User: The target is a RimJ/RimL family protein N-acetyltransferase from Ruegeria: MIPDQFTTERLAVCHWQVEVSEAGRLSALTAELATVLTPAVLEPLPPSMQVEETPSGMTDWIAARKTESDVLLVRLRQNNQLIGLLILASEPEDQAAPAIHLGYLFAERAWGCGYATELVSGFIAACGTSRAIRFLAGVEHSNPASARVLQKSGFTRSSAHSTDDTDMYVCDIS

The starting design is a 64-residue minibinder: MARNFFFPPEVRRDGKLLRVVRIGGEWYYAIASPPGDSDDPRTWPWRYFEVTQEEARELFDLLR

Here is the predicted structure of the unmutated complex.
Amino acid sequence: MIPDQFTTERLAVCHWQVEVSEAGRLSALTAELATVLTPAVLEPLPPSMQVEETPSGMTDWIAARKTESDVLLVRLRQNNQLIGLLILASEPEDQAAPAIHLGYLFAERAWGCGYATELVSGFIAACGTSRAIRFLAGVEHSNPASARVLQKSGFTRSSAHSTDDTDMYVCDIS
Amino acid sequence: MARNFFFPPEVRRDGKLLRVVRIGGEWYYAIASPPGDSDDPRTWPWRYFEVTQEEARELFDLLR
């Protein structure tokens, strides 16, 4: 079962459904996301995930993520500050064991603090073992830090689908 | 330095951006093509073509 909320030692993680559904909370979320989605965070993202420099750019970004994926907000337990996102998307196939792609990002102020490993490990632990699920994450060869995060979190590299510049990592829950 | 990574990429192929996405419970093949001479893919408009789940699986595997 995929959790819509969980906690770790330092993190409170919760699906953004409430924030994106309520106008006042959506306004607050757009301000918070502006502090997370800085140029350095956005630069390595694909074109479809860039924030347009228009008055509605952040709201459009949120709408696209809402329609195409499930997003969990990553907040510090200490002060409720938003520091990152966990993004999930299913593969097209409707199998008995769903296959789900996982991505994450963190605000620059949160880099180098071990939060990514804590997030991914905590998410896998929160899924439990009530249902078979396959998690997948692609890691560019230029990003060995992300490979280490996934390895520490129980993912293993799958050589079957590696490309010249990307490795696929897999974690099976059963 | 927690660096970002993402689920199956949007792929640049034959001068277009391509991806397979699920929207509102339906599957789409999404294509962004340059308008005129644009060389900045971030500005390219996306067109969405509804596909069956079987077609989405085939396209997804092709794009990997």

Where does it sit?

Advisor: The binder's N-terminal loop lies along the target strand running from His101 to Phe106. Binder residues Glu10, Leu17, Pro41, Arg42 and Trp46 meet the target loop around Pro47, while its Trp27 and helix face the target loop around Pro92. All structures and outcomes here come from computation, not measurement.

User: The first trial changes the binder's arginine 3 to histidine. What happens?

Advisor: Predicted binding stays about the same, so the start remains the working design. In the N-terminal loop, Arg3 touches target Asn143 and hydrogen-bonds through its backbone to target Tyr104. Histidine rests against target Pro44, with backbone bonds to target Asn143 and Ser146 instead.

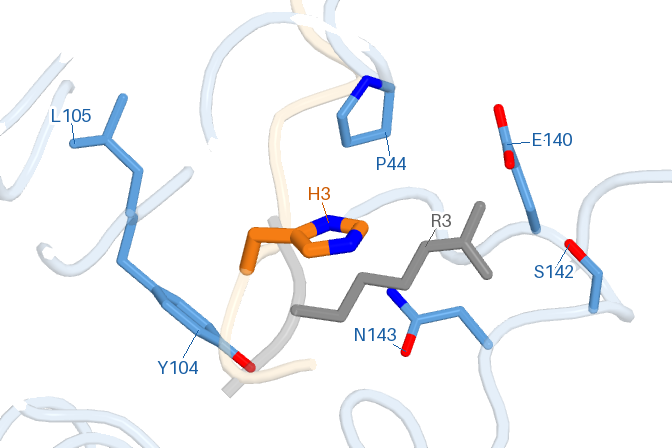
Arginine 3 to histidine, with the old side chain gray, the new one orange, and target residues including Pro44, Tyr104 and Asn143 blue. Throughout, dashed lines are the polar contacts of just the one model drawn; the description keeps to bonds found in a majority of the models.

User: And arginine 3 to alanine?

Advisor: This is computed to be roughly neutral and is not kept. Alanine only grazes target Tyr104, Leu105 and Ser146, which suggests that the long arginine side chain contributes little in the starting design.

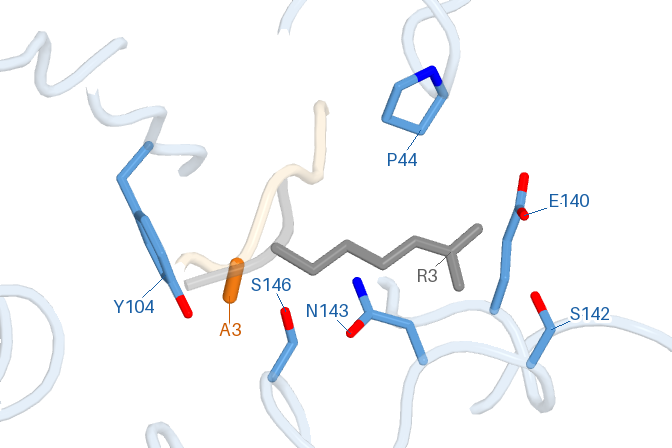
Arginine 3 to alanine, near target Tyr104, Asn143 and Ser146.

User: What about leucine 17 to valine, proline 41 to methionine and arginine 57 to asparagine together?

Advisor: They are predicted to impair binding severely and are discarded. Binder Leu17 and Pro41 originally rest on target Pro47, and Arg57 in the binder's helix forms a salt bridge with target Glu91. The variant cannot be placed reliably, so its contacts are unknown, and no single substitution can be blamed.

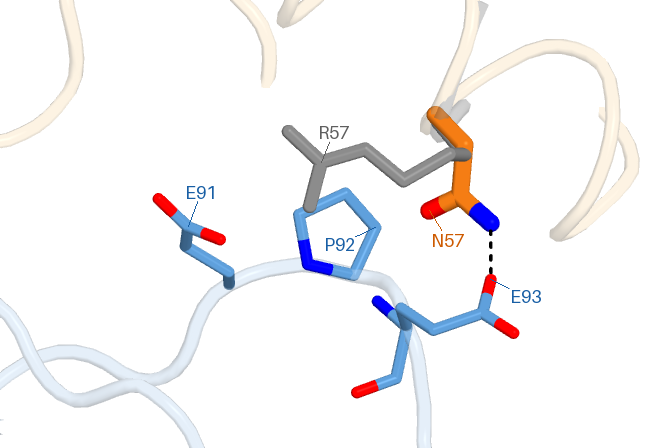
Arginine 57 to asparagine, beside target Glu91, Pro92 and Glu93.

User: How does arginine 3 to serine fare?

Advisor: Expected affinity hardly moves, and the working design stands. Serine touches target Leu105, and the backbone hydrogen bond switches from target Tyr104 to Asn143. Backbone bonds need no particular side chain, which may contribute to the tolerance here.

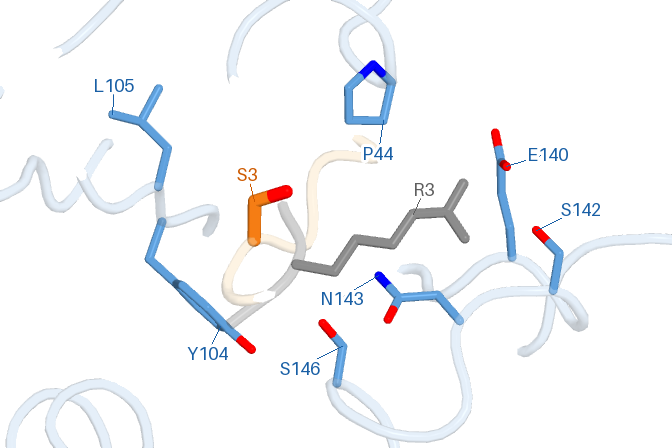
Arginine 3 to serine, near target Tyr104, Leu105 and Asn143.

User: What does arginine 42 to serine do?

Advisor: The modelled interaction gets stronger, and Ser42 enters the working design. Both residues touch target Pro47 and Gln50 from a binder loop, while binder Ala2 gains contact with target Trp111. A small side chain may fit more easily here, but the unchanged local contacts do not explain the gain.

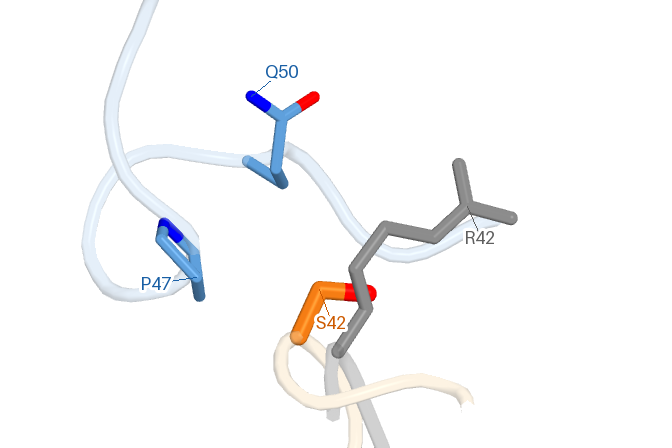
Arginine 42 to serine, beside target Pro47 and Gln50.

User: And methionine 1 to serine?

Advisor: It is expected to enhance affinity and is carried forward. Methionine only brushes target Gly112 and Ala145, and serine makes similarly faint contacts, including with target Tyr104 and Phe106. Elsewhere, binder Asn4 gains a backbone pairing with target Tyr104, and binder Gln53 bonds to the backbone of target Glu93. The benefit may therefore be indirect, with a smaller terminus letting the loop settle.

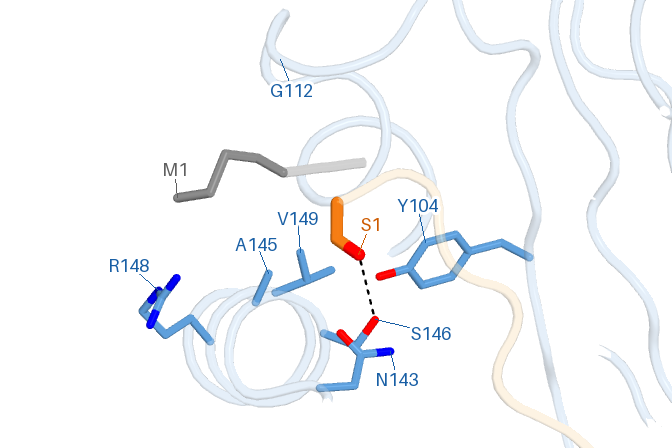
Methionine 1 to serine, near target Tyr104, Gly112 and Ala145.

User: What comes of tryptophan 27 to glutamine?

Advisor: Predicted affinity falls sharply, so tryptophan stays. From a binder strand, its ring covers target Ser90, Glu91 and Pro92. The glutamine variant has no dependable bound arrangement, plausibly because a flexible polar side chain cannot replace that broad surface.

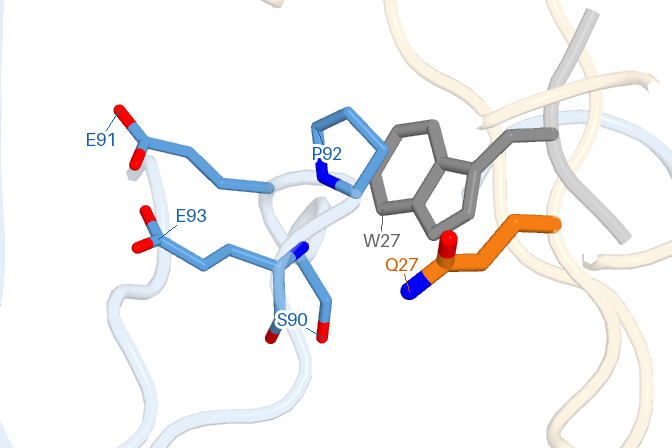
Tryptophan 27 to glutamine, beside target Ser90, Glu91 and Pro92.

User: Next are phenylalanine 7 to histidine, arginine 22 to tyrosine and glutamine 53 to arginine. What is the result?

Advisor: The combination is computed to be highly unfavorable and is dropped. Beforehand, binder Phe7 skims target His101, binder Arg22 skims target Thr67, Glu68 and Ser90, and binder Gln53 bonds to the backbone of target Glu93. The variant's placement is too uncertain to show which change matters.

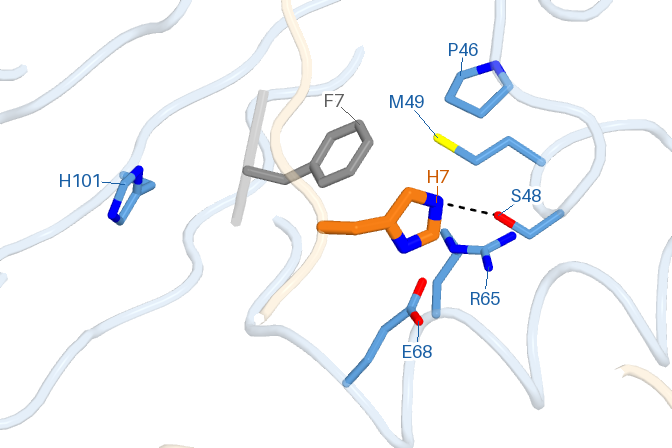
Phenylalanine 7 to histidine, near target Met49, Glu68 and His101.

User: What about asparagine 4 to serine, phenylalanine 5 to arginine and phenylalanine 60 to leucine?

Advisor: Together they are predicted to improve binding, and all three join the working design. Ser4 keeps the backbone pairing with target Tyr104 and adds a side-chain hydrogen bond to that backbone. Where Phe5 touched target Gly103, Arg5 pairs with the backbone of target Gly138, forms a salt bridge with Asp165, hydrogen-bonds to Thr166 and lies against Glu140.

In the binder's helix, Leu60 keeps the contact with target Pro92 but loses Glu91. Binder Phe6 also gains contacts with target Met49, Ile87 and Gly103. Arginine seems well matched to its acidic surroundings, though this trial cannot separate the three contributions.

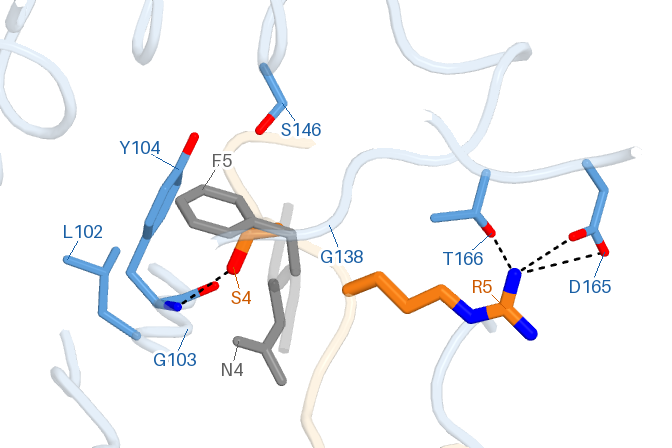
Phenylalanine 5 to arginine and asparagine 4 to serine, with target Tyr104, Gly138, Asp165 and Thr166.

User: How does arginine 19 to lysine compare?

Advisor: The modelled interaction is essentially unchanged, and arginine is retained. Either residue reaches from the binder's strand to form a salt bridge with target Glu68, so the shared positive charge appears sufficient.

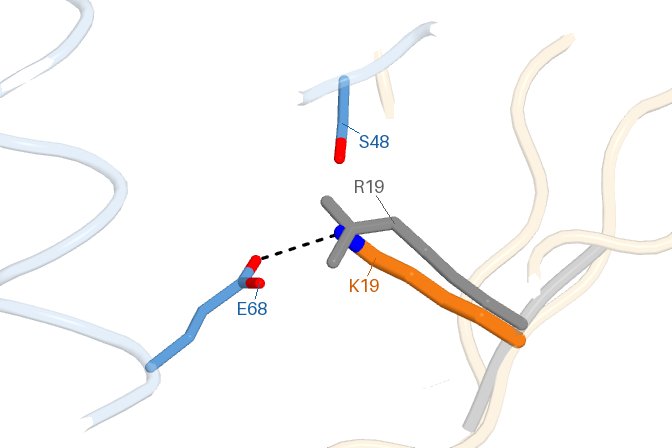
Arginine 19 to lysine, near target Ser48 and Glu68.

User: And tyrosine 48 to arginine?

Advisor: This substitution is expected to reduce affinity and is set aside. The tyrosine, on a binder strand, scarcely reaches target Glu68, whereas arginine forms a salt bridge with it. However, binder Ala2 loses its backbone pairing and packing with target Phe106, and binder Arg3 leaves target Leu105. Those distant losses may outweigh the new charge pair.

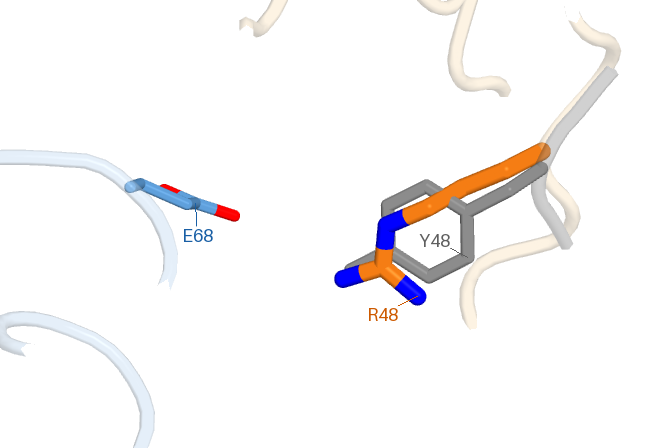
Tyrosine 48 to arginine, beside target Glu68.

User: What happens with arginine 3 to tryptophan, serine 4 to alanine and phenylalanine 7 to leucine?

Advisor: The modelled interaction gets weaker, so none is kept. In the working design, Arg3 now has a salt bridge with target Glu140, rests on Pro44 and Leu105, and makes backbone bonds to Asn143 and Ser146. Tryptophan merely touches Asn143. Ala4 keeps the backbone pairing with target Tyr104 but lacks serine's hydroxyl bond, and binder position 7 moves from target Glu91 and His101 to Met49 and Ile87. Lost polar contacts are a plausible cause, though no substitution is isolated.

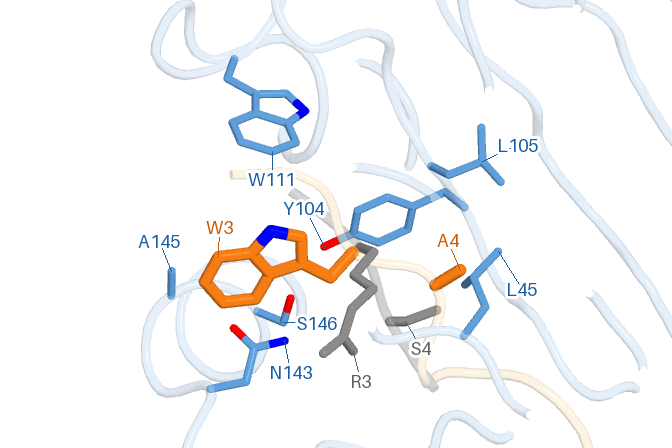
Arginine 3 to tryptophan and serine 4 to alanine, near target Tyr104, Leu105 and Asn143.

User: What does arginine 3 to alanine do in this working design?

Advisor: Here it is computed to be unfavorable, and arginine stays. Alanine touches target Trp111 but gives up arginine's contacts, including the bridge to target Glu140. The binder's backbone pairings with target Phe106 and Tyr104 also disappear. The starting design lacks that bridge and those pairings, which may be why the same substitution is neutral there.

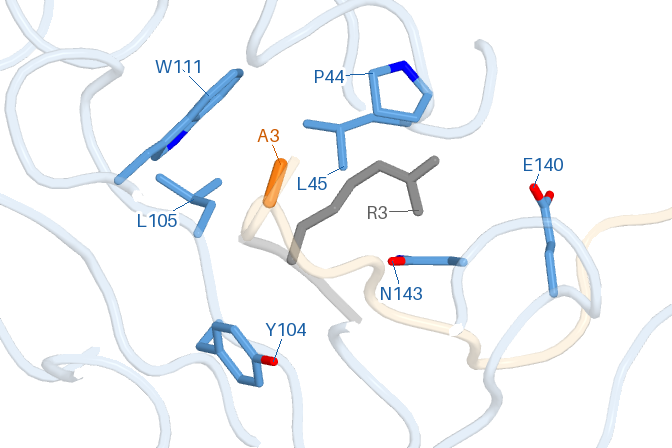
Arginine 3 to alanine, with target Leu105, Trp111 and Glu140.

User: And glutamate 10 to glutamine?

Advisor: It is predicted to impair binding and is not adopted. Like glutamate, glutamine in this binder loop touches target Pro46 and hydrogen-bonds to the side chain and backbone of target Ser48. But packing against Ser48 is lost, the binder shifts, and its Ala2 separates from target Phe106. A charged carboxylate may hold this spot more firmly than an amide.

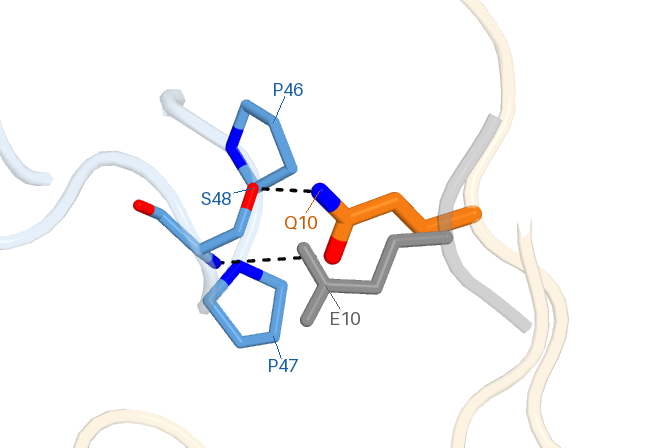
Glutamate 10 to glutamine, beside target Pro46, Pro47 and Ser48.

User: How about serine 4 to phenylalanine, glutamine 53 to methionine and arginine 64 to histidine?

Advisor: This set is expected to reduce affinity greatly and is rejected. Phe4 reaches target residues including Ala137, Val139 and Leu150, but loses serine's hydrogen bonds to target Tyr104. Met53 extends the helix's contact from target Pro92 to Glu93 and Asp94. His64 touches target Thr163 in place of arginine's salt bridge with target Glu91. The added packing apparently cannot compensate for the combined polar losses.

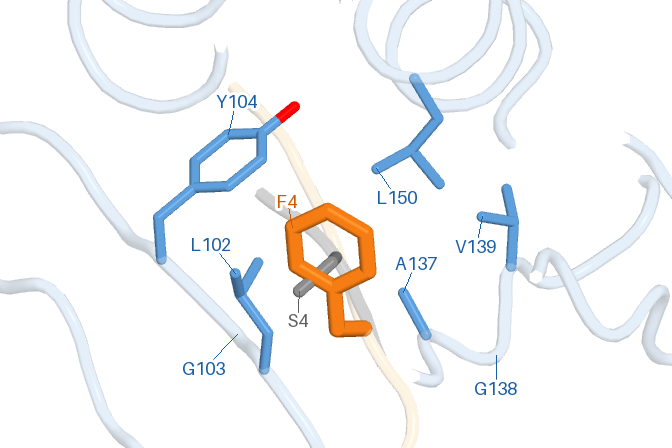
Serine 4 to phenylalanine, among target Tyr104, Ala137, Val139 and Leu150.

User: What is the outcome of arginine 3 to phenylalanine?

Advisor: Predicted binding weakens, leaving the working design as it is. Phenylalanine preserves the contact with target Pro44 and the backbone bonds to Asn143 and Ser146, but loses target Leu105 and the Glu140 bridge. Binder Ala2 also loses its pairing with target Phe106. As with alanine, the missing charge may matter in this setting.

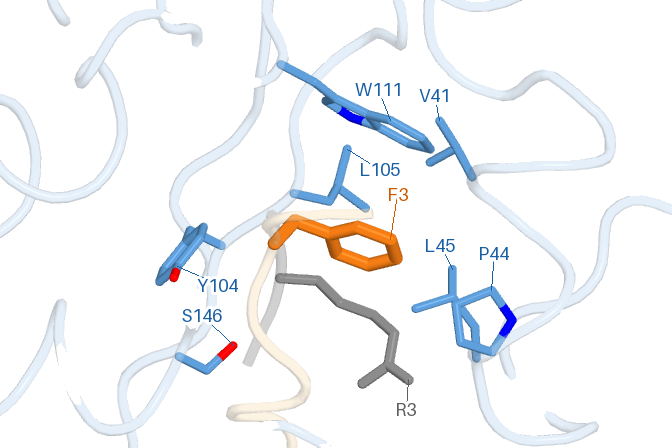
Arginine 3 to phenylalanine, near target Pro44, Leu105 and Ser146.

User: What about alanine 2 to lysine, glutamate 10 to valine and serine 42 to phenylalanine?

Advisor: The modelled interaction gets much weaker, and all three are dropped. Originally, binder Ala2 pairs with target Phe106, Glu10 bonds to target Ser48, and Ser42 touches target Pro47 and Gln50. No trustworthy placement emerges for the variant. Valine cannot make glutamate's side-chain hydrogen bonds, but either of the other substitutions could also contribute.

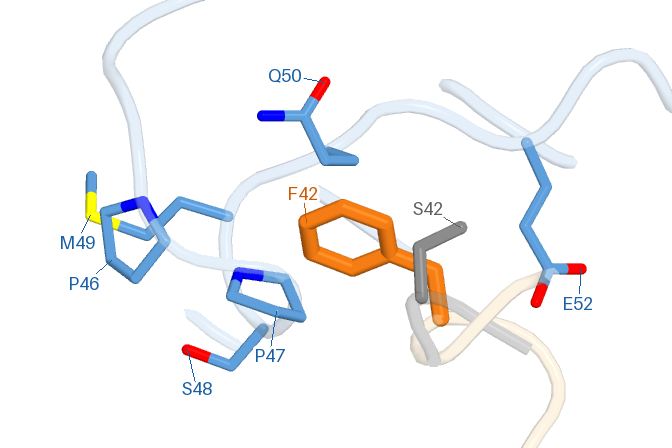
Serine 42 to phenylalanine, overlaid on the earlier design's pose, near target Pro47, Gln50 and Glu52.

User: And leucine 17 to phenylalanine?

Advisor: It is computed to be strongly unfavorable, so leucine remains. Both side chains reach target Pro47 from the binder's strand, but with phenylalanine the binder shifts and its N-terminal loop loses contacts with target Phe106 and Leu105. The larger ring may fit only by displacing the binder.

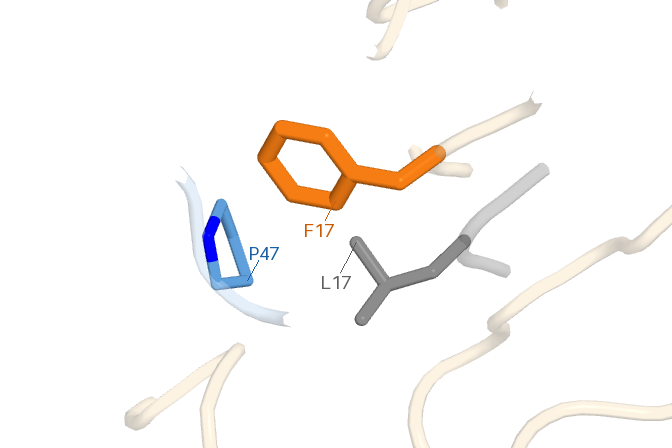
Leucine 17 to phenylalanine, beside target Pro47.

User: What does glutamate 10 to phenylalanine do?

Advisor: It is predicted to impair binding severely and is not kept. Glutamate touches target Pro46 and hydrogen-bonds to Ser48, whereas the variant cannot be positioned with confidence. Taken with the glutamine result, this suggests a preference for the carboxylate, whose charge and hydrogen bonding phenylalanine both lacks.

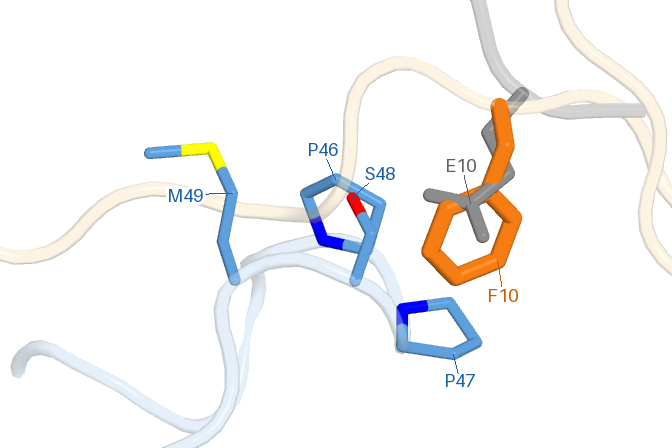
Glutamate 10 to phenylalanine, overlaid on the earlier design's pose, near target Pro46 and Ser48.

User: Which design is best overall?

Advisor: It combines methionine 1 to serine, asparagine 4 to serine, phenylalanine 5 to arginine, arginine 42 to serine and phenylalanine 60 to leucine. Its predicted binding is far better than the start's, and its interface is modelled with confidence.

Its sequence is: SARSRFFPPEVRRDGKLLRVVRIGGEWYYAIASPPGDSDDPSTWPWRYFEVTQEEARELLDLLR

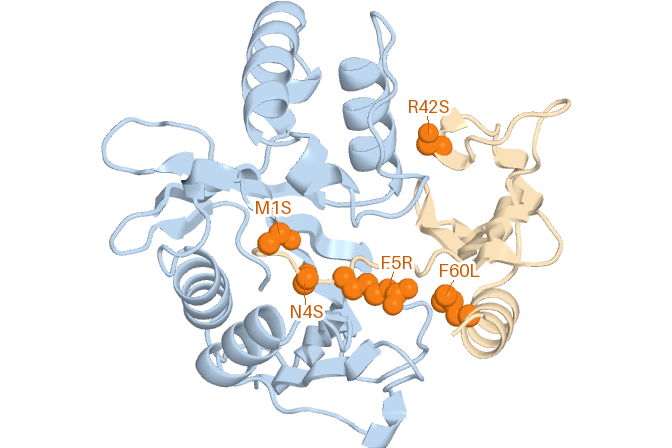
The final complex, with the target pale blue, the binder pale orange and side chains that differ from the start as orange spheres.

User: What does this target want from a binder?

Advisor: The predictions favor an N-terminal loop whose backbone pairs with the target's strands: binder Ala2 with target Phe106, Ser4 with target Tyr104, and Arg5 with target Gly138. The favored loop has small polar residues at positions 1 and 4, arginines at 3 and 5 facing target Glu140 and Asp165, and an aromatic Phe6 against target Leu45, Met49 and Ile87. The gain with binder Ser4, Arg5 and Leu60 is seen only as a group.

Around target Pro47 and Ser48, they favor a carboxylate at binder position 10, leucine at 17 and serine at 42. Around target Glu91 and Pro92, they favor the broad ring of binder Trp27, accompanied by Leu60 and Arg64. Either arginine or lysine at binder position 19 suits target Glu68.

The predictions argue against replacing binder Glu10, shrinking Trp27 to a polar residue, putting a ring at position 17, or removing Arg3 once it bridges to target Glu140. They also disfavor gaining a salt bridge or extra packing at the expense of the N-terminal loop's backbone hydrogen bonds.